The target is an RlpA-like protein double-psi beta-barrel domain-containing protein from Actinomycetota; the sequence shown may be one domain of it.

Target sequence: MSAEHADGTQEGDASWYDLPGSISGVCAHRSIEKGTVVTVTNLDTGASITCTVDDRGPYSGDEKVLDLHRDEFSRLAPLEQGIFPARLDW

Starting nanobody, numbered sequentially from its first residue: QVQLVESGGGLVQAGGSLRLSCAASGITVSTYTMAWYRQDPGKQRALVARIYTRGITNYDDSVKGRFTISRDNAKNTVHLQMNSLKPEDTAVYYCNARNYALNLEYWGQGTQVTVSS

Computed backbone of the complex, before any changes:
């Protein structure tokens, strides 16, 4: 990848959801413009994936910053862990 | 029997510096996300600075450029270097340790920082 101009960076807790009819590859964020592709890095492991912001939230938990579809979460941490420390770049 | 013991608090004039230390026993700080929180009277604890296990740091906007969190794995300690102190930095400061994979979290007893004008 050439020099990427991430428009922002944020650290915080990432959680997951599993709703009927939801699609993989998307995530929820309180303010990042919908349609934005966000790189999500697990700060304990260094592993990364991307998701496209398509929803708002999470609104619970002071330190939660991102809610991932379960498929994306499970690539970064076991679902039973519930949350992982994340860095978001976009 | 995990313990986090904070030290280095005290009274300092505005513009001065303090270095807080958090000595850990019963855990290895290198495998925990370590943080400093502060608490004003009647308020919830608020994040000041955090250092993740792989070294990335995060700061509250009000302290960026003035405070630095660091980890000394050999001494099993975490530090908060507090420079350019202001009266509004007056609070009780708490050390926090969190392991996400194990769902463990520990707190220290707190150390008072008082910044006089």
């Amino acid at each position: 990848m050439s020099a990427e101009h991430a428009d922002g960076t944020q650290e915080g807790d990432a959680s997951w959801y599993d709703l009927p009819g939801s699609i993989s590859g998307v995530c929820a964020h309180r303010s990042i413009e919908k349609g934005t592709v966000v790189t999500v890095t697990n700060l304990d492991t260094g592993a990364s994936i991307t998701c496209t912001v398509d929803d708002r939230g999470p609104y619970s938990g002071d330190e939660k910053v991102l809610d991932l579809h379960r498929d994306e979460f499970s690539r970064l941490a076991p679902l039973e862990q519930g949350i992982f420390p994340a860095r978001l770049d976009w | 029997q995990v313990q986090l013991v904070e030290s280095g608090g005290g009274l300092v004039q505005a513009g001065g510096s303090l270095r807080l230390s958090c000595a850990a026993s019963g855990i290895t700080v290198s495998t925990y996300t370590m943080a400093w929180y502060r608490q004003d009277p009647g308020k919830q604890r608020a994040l000041v600075a955090r250092i993740y296990t792989r070294g990335i740091t995060n700061y509250d906007d009000s302290v960026k450029g003035r405070f630095t969190i660091s980890r000394d794995n050999a001494k099993n300690t975490v530090h908060l270097q507090m420079n350019s102190l202001k009266p509004e930095d007056t609070a009780v400061y708490y050390c926090n340790a969190r392991n996400y994979a194990l769902n463990l979290e520990y707190w220290g007893q707190g150390t008072q920082v008082t910044v006089s004008s």

Every structure and binding effect described here comes from computation; none has been measured in a laboratory.

The first design carries T53V, in CDR2 of the nanobody. Predicted affinity is essentially unchanged, so the working design stays as it was. In the starting nanobody, Thr53 hydrogen-bonds to Asp44, in a loop of the target. Val53 is about the same size but cannot form that bond, and it makes only slight contact with Asp44. The hydrogen bond probably contributes little on its own.

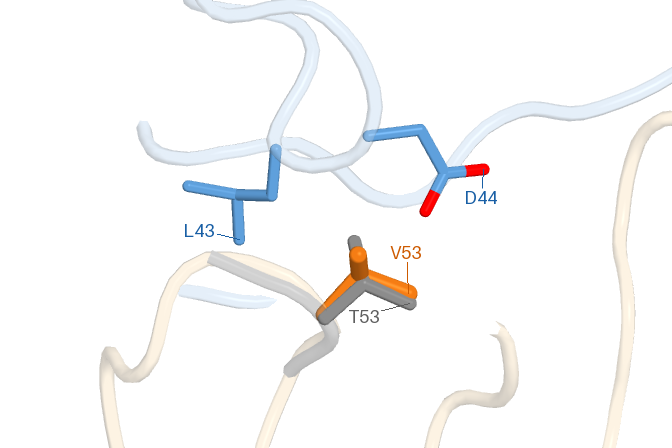
Close-up of T53V, with the old side chain in gray, the new one in orange and target residues Leu43 and Asp44 in blue. Throughout, dashed lines are the polar contacts of just the one model drawn; the text goes by what most predictions agree on, which may be fewer bonds.

The next design makes the mutation N58S, also in CDR2. Predicted affinity is higher, and N58S becomes part of the working design. Asn58 hydrogen-bonds to and packs against the target's Glu11, on a strand, and the shorter Ser58 keeps both contacts. Around it, the binder's Tyr37 now packs on Glu63 of the target and Arg50 adds a salt bridge with Asp13, while Arg54 no longer packs on Gly46. A smaller polar side chain may simply fit better beside Glu11.

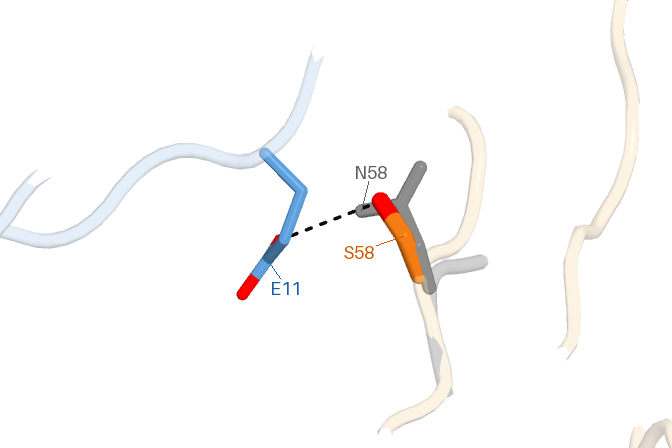
Close-up of N58S, with target residue Glu11.

R98E changes a CDR3 residue of the binder, and it is expected to reduce affinity greatly. The mutation is dropped. Arg98 forms a salt bridge with the target's Asp13. With Glu98 in its place, the model offers no reliable placement of the side chain on the target. The likely reason is charge: a negative side chain replaces a positive one next to an acidic residue.

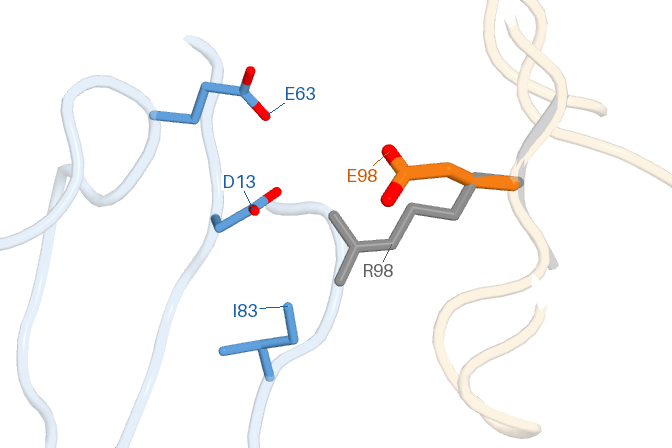
Close-up of R98E, the variant laid onto the earlier design's pose, with target residues Asp13, Glu63 and Ile83.

Another design combines two CDR2 mutations, Y52Q and S58G. Its predicted affinity is much lower, and the working design is kept. Tyr52 packs on Glu11, Leu43 and Pro85 of the target, and Ser58 holds Glu11 by a hydrogen bond and packing. Neither new residue can be placed with confidence. Gln52 lacks an aromatic ring and Gly58 has no side chain to bond with, so either change could plausibly do harm; the pair does not show which matters more.

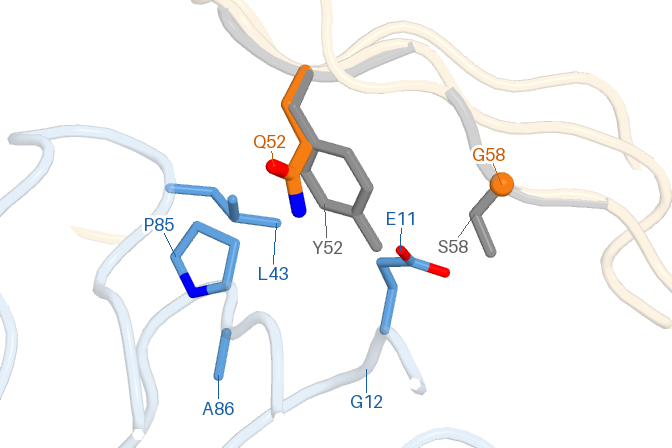
Close-up of Y52Q and S58G, the variant laid onto the earlier design's pose, with target residues Glu11, Gly12, Leu43, Pro85 and Ala86.

I56V in CDR2 and N103Q in CDR3 are tested together. The pair is expected to enhance affinity, and both mutations enter the working design. Ile56 only grazes the target's Leu43 and Arg87, whereas Val56 packs on Leu43. Asn103 has no lasting contact, but the side chain of Gln103 hydrogen-bonds to the backbone of Glu80, in a target helix. Arg50 loses its salt bridge with Asp13, though it keeps the one with Glu63. The longer Gln103 probably reaches what Asn103 could not, but the gain cannot be divided between the two mutations.

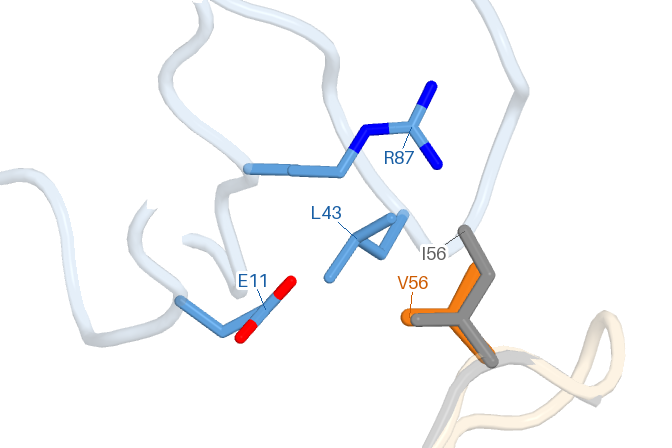
Close-up of I56V, with target residues Glu11, Leu43 and Arg87.

S58R and R98S come next, one in CDR2 and one in CDR3. Predicted affinity is far lower, and neither mutation is kept. In the working design, Ser58 bonds to and packs on Glu11, while Arg98 now forms salt bridges with both Asp13 and Glu63 of the target. The model is unsure where either replacement goes. Ser98 is neutral and cannot form those salt bridges, which may explain part of the loss, but S58R changes at the same time.

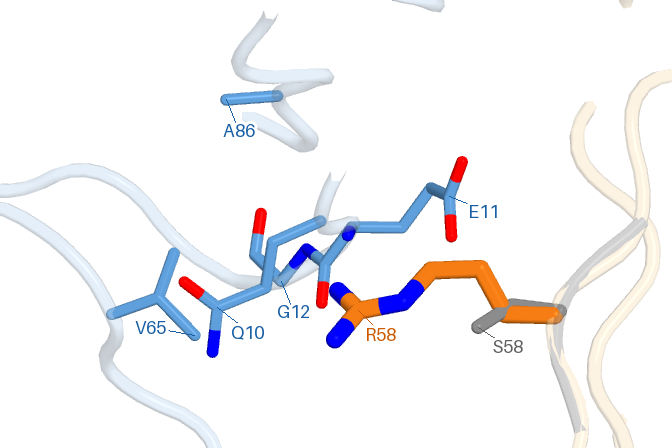
Close-up of S58R, the variant laid onto the earlier design's pose, with target residues Gln10, Glu11, Gly12, Val65 and Ala86.

Y52P is then tried alone. It is expected to reduce affinity severely, and the working design does not change. Tyr52 lies across Glu11, Leu43 and Pro85 of the target, while Pro52 has no dependable position there. Proline is smaller and has no aromatic ring, so it probably cannot cover the same surface.

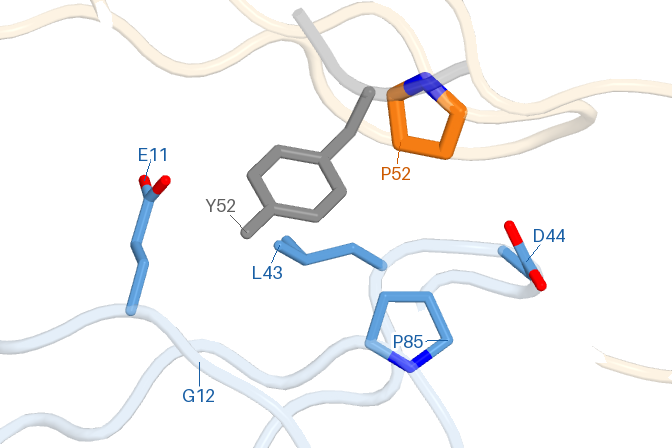
Close-up of Y52P, with target residues Glu11, Gly12, Leu43, Asp44 and Pro85.

In CDR3, Y100L replaces another tyrosine. Predicted affinity drops sharply, and the mutation is rejected. Tyr100 hydrogen-bonds to the target's Asp13 and packs on Asp13, Ile83, Phe84 and Pro85. No trustworthy pose emerges for Leu100. Leucine is hydrophobic, but it has neither the ring nor the hydroxyl group of tyrosine, and this mixed surface probably uses both.

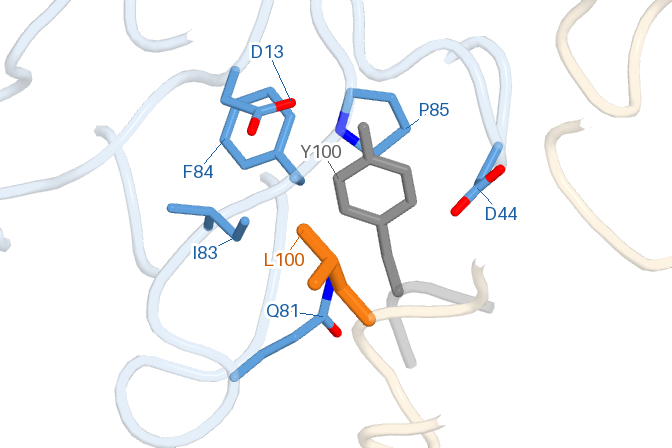
Close-up of Y100L, the variant laid onto the earlier design's pose, with target residues Asp13, Asp44, Gln81, Ile83, Phe84 and Pro85.

R98E returns, this time alongside Val56 and Gln103. Once more the predicted affinity is far lower, and the working design stands. Arg98 bridges to two acidic target residues, Asp13 and Glu63, and the model finds no convincing arrangement for Glu98. Repulsion between like charges is again the probable cause, and the newer CDR2 and CDR3 residues do not make up for it.

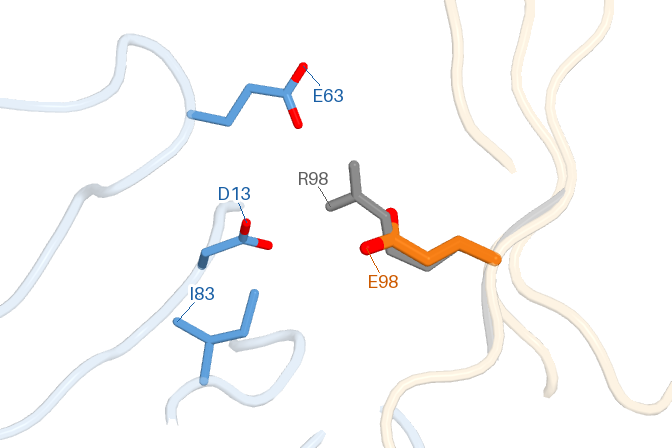
Close-up of R98E, the variant laid onto the earlier design's pose, with target residues Asp13, Glu63 and Ile83.

T57R puts a long, positive side chain in CDR2, next to Ser58. Predicted affinity hardly moves, so the mutation is not carried forward. Thr57 makes only marginal contact with the target's Glu11, and Arg57 does no more. The opposite charges of arginine and glutamate might suggest a new salt bridge, but none appears, which fits the flat result.

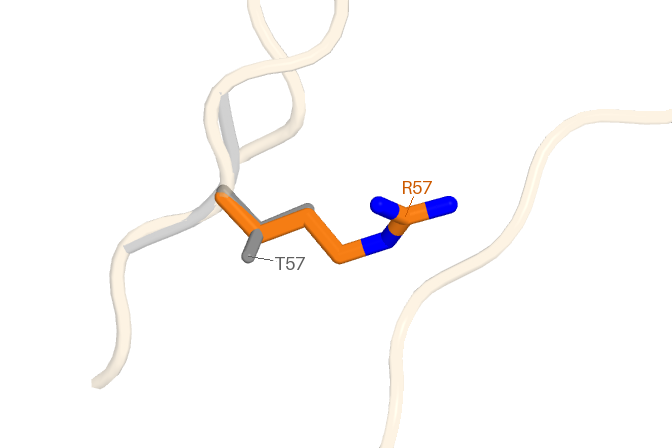
Close-up of T57R, where no target residue is close enough to be drawn.

S58R now appears by itself. It is expected to reduce affinity strongly, and Ser58 stays. Here the model does place the new residue: the side chain of Arg58 hydrogen-bonds to the backbone of Glu11 and still packs on that residue. The cost shows in its neighbors, as the binder's Tyr37 stops packing on Glu63 and Tyr52 stops packing on Glu11. Arginine is probably too large for this spot, even beside an acidic residue.

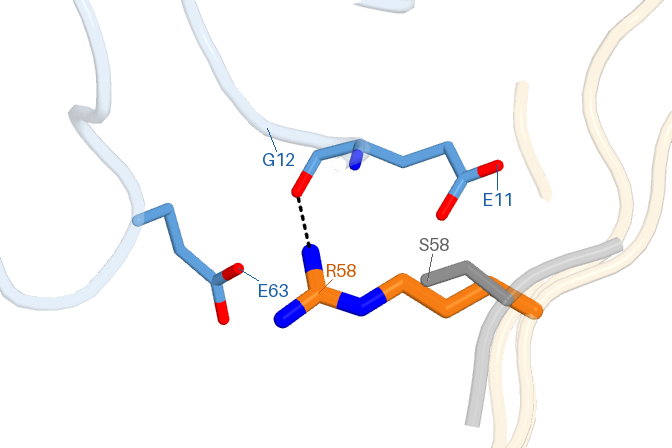
Close-up of S58R, with target residues Glu11, Gly12 and Glu63.

Two CDR2 mutations, Y52L and V56T, are made together. Predicted affinity is much lower, and both are discarded. Tyr52 packs on Glu11, Leu43 and Pro85 of the target, and Val56 adds to the packing on Leu43. Confidence in the position of both new side chains is poor. Leu52 has no aromatic ring and Thr56 is more polar than valine, so both could weaken the packing, and their shares cannot be separated.

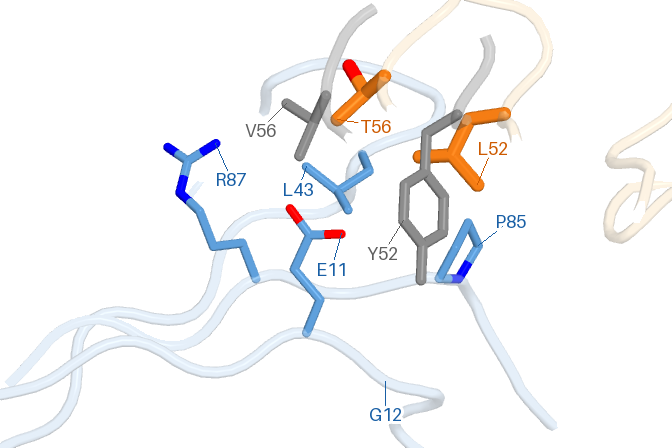
Close-up of Y52L and V56T, with target residues Glu11, Gly12, Leu43, Pro85 and Arg87.

R54V removes a positive charge from CDR2. Predicted affinity is lower, though the drop is not among the severe ones, and Arg54 is retained. Arg54 packs along the target's Asp44, Thr45 and Gly46. Val54 turns to Leu43 instead, where Val56 no longer packs. Arg50 regains a salt bridge with Asp13, but that does not offset the loss. The shorter, uncharged valine probably cannot span the surface that arginine covers.

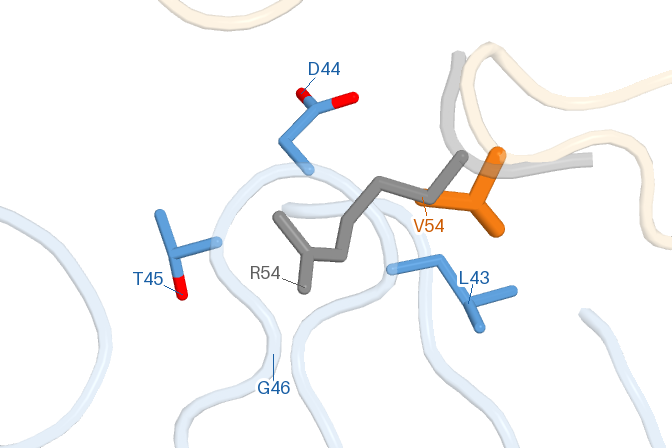
Close-up of R54V, with target residues Leu43, Asp44, Thr45 and Gly46.

Y100F and A101P alter neighboring residues in CDR3. The pair is expected to reduce affinity heavily, and the working design is unchanged. Phe100 keeps only the packing on the target's Ile83, losing the hydrogen bond to Asp13 and the rest of Tyr100's contacts. Ala101 grazes Gln81, and Pro101 has no stable contact. Gln103 also lets go of the Glu80 backbone, while Arg50 gains a salt bridge with Asp13. Losing the tyrosine hydroxyl probably hurts, but the proline may be what shifts the loop.

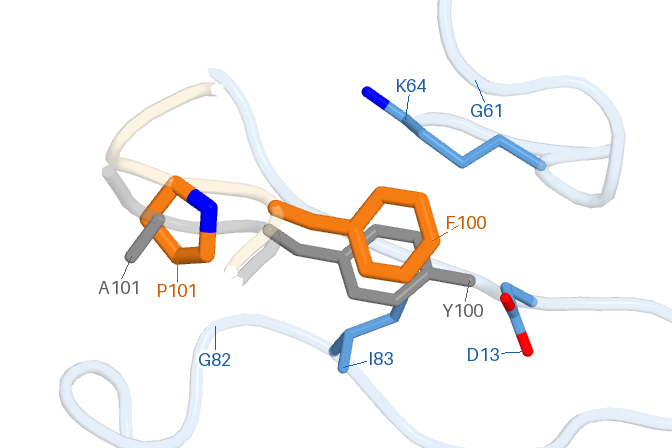
Close-up of Y100F and A101P, the old binder laid onto the new pose, with target residues Asp13, Gly61, Lys64, Gly82 and Ile83.

R54T in CDR2 is paired with Y100H in CDR3. Predicted affinity is far lower, and neither change is adopted. Arg54 covers Asp44, Thr45 and Gly46 of the target, while Tyr100 bonds to Asp13 and packs on the strand residues Phe84 and Pro85 and on nearby Ile83. The model cannot settle either replacement. Thr54 is short and uncharged, and His100 is a smaller, more polar ring, so both may contribute.

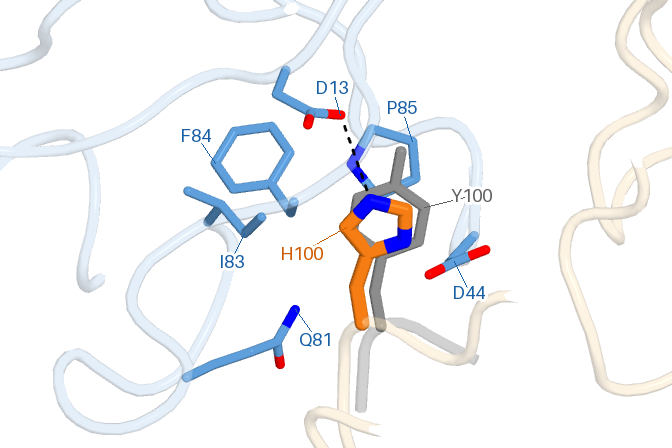
Close-up of Y100H, with target residues Asp13, Asp44, Gln81, Ile83, Phe84 and Pro85.

V56R is tested alone in CDR2. A large fall in affinity is expected, and Val56 remains. Val56 packs on the target's Leu43, but Arg56 gets no dependable pose. A long, charged side chain is probably a poor partner for a hydrophobic leucine.

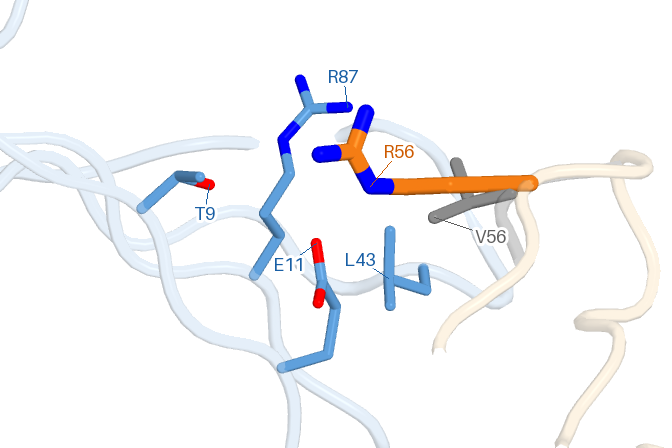
Close-up of V56R, the variant laid onto the earlier design's pose, with target residues Thr9, Glu11, Leu43 and Arg87.

T53N and Y100F are combined next, in CDR2 and CDR3. Predicted affinity is much lower, and the working design holds. Asn53 keeps the hydrogen bond to the target's Asp44. Phe100 keeps all of Tyr100's packing, on Asp13, Ile83, Phe84 and Pro85, but not its hydrogen bond to Asp13. Arg50 also loses its salt bridge with Glu63. The missing hydroxyl at position 100 is a plausible cause, though the contacts do not rule out a part for Asn53.

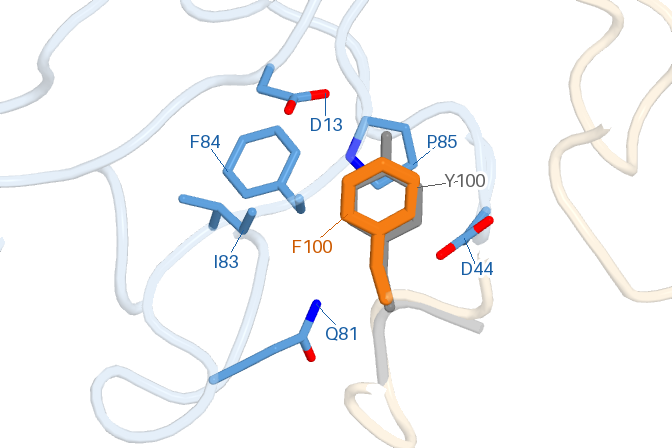
Close-up of Y100F, with target residues Asp13, Asp44, Gln81, Ile83, Phe84 and Pro85.

S58L and R98N change CDR2 and CDR3 at once. The two are expected to reduce affinity drastically, and both are set aside. Ser58's hydrogen bond and packing at Glu11 and Arg98's salt bridges to Asp13 and Glu63 are all in doubt, because neither new side chain is placed reliably. Leu58 cannot hydrogen-bond through its side chain and Asn98 carries no charge, so both changes fit the loss without showing which dominates.

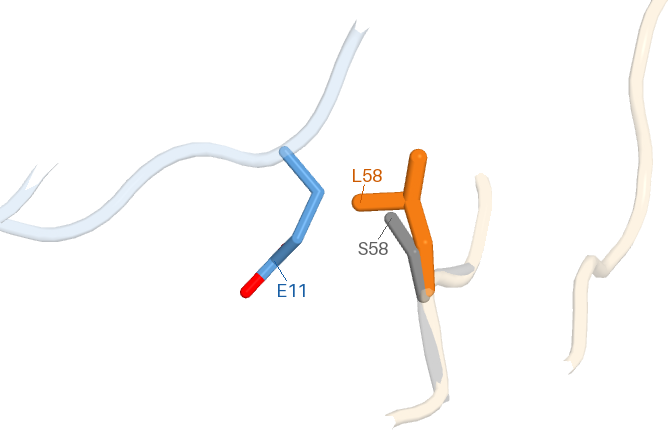
Close-up of S58L, the variant laid onto the earlier design's pose, with target residue Glu11.

The best design overall is therefore the one carrying N58S, I56V and N103Q, and its predicted affinity is far higher than that of the starting nanobody.

Final nanobody: QVQLVESGGGLVQAGGSLRLSCAASGITVSTYTMAWYRQDPGKQRALVARIYTRGVTSYDDSVKGRFTISRDNAKNTVHLQMNSLKPEDTAVYYCNARNYALQLEYWGQGTQVTVSS

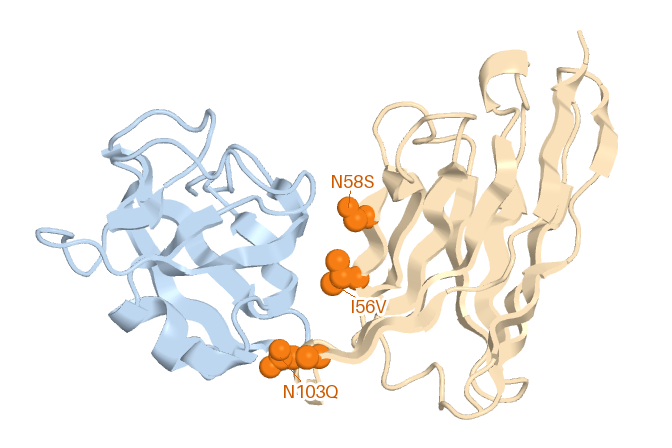
The whole final complex, with the target in pale blue, the binder in pale orange and the side chains that differ from the start as orange spheres.

The predictions favor a binder that meets this target's acidic residues with positive charge and its hydrophobic patches with well-fitted packing. Position 98 needs arginine, facing Asp13 and Glu63: glutamate fails there twice on its own, and the neutral serine and asparagine fail alongside changes at position 58. Arg50 also pairs with Glu63, but it is never varied. Position 54 favors arginine too, since valine alone lowers the predicted affinity.

Positions 52 and 100 favor tyrosine. Proline at 52 and leucine at 100 are each very costly alone; the other replacements there also fail, but always with a second mutation. At position 100 the hydroxyl seems to matter as well as the ring. Position 58 calls for a small polar residue beside Glu11, with serine better than asparagine and arginine clearly worse. Position 56 suits a compact hydrophobic residue against Leu43, not arginine. Gln103 offers a useful hydrogen bond to the backbone of Glu80, although its benefit is never separated from that of Val56.

Positions 53 and 57 look more forgiving, as T53V and T57R change little. What to avoid is negative charge at position 98, bulk at position 58, and the loss of either tyrosine.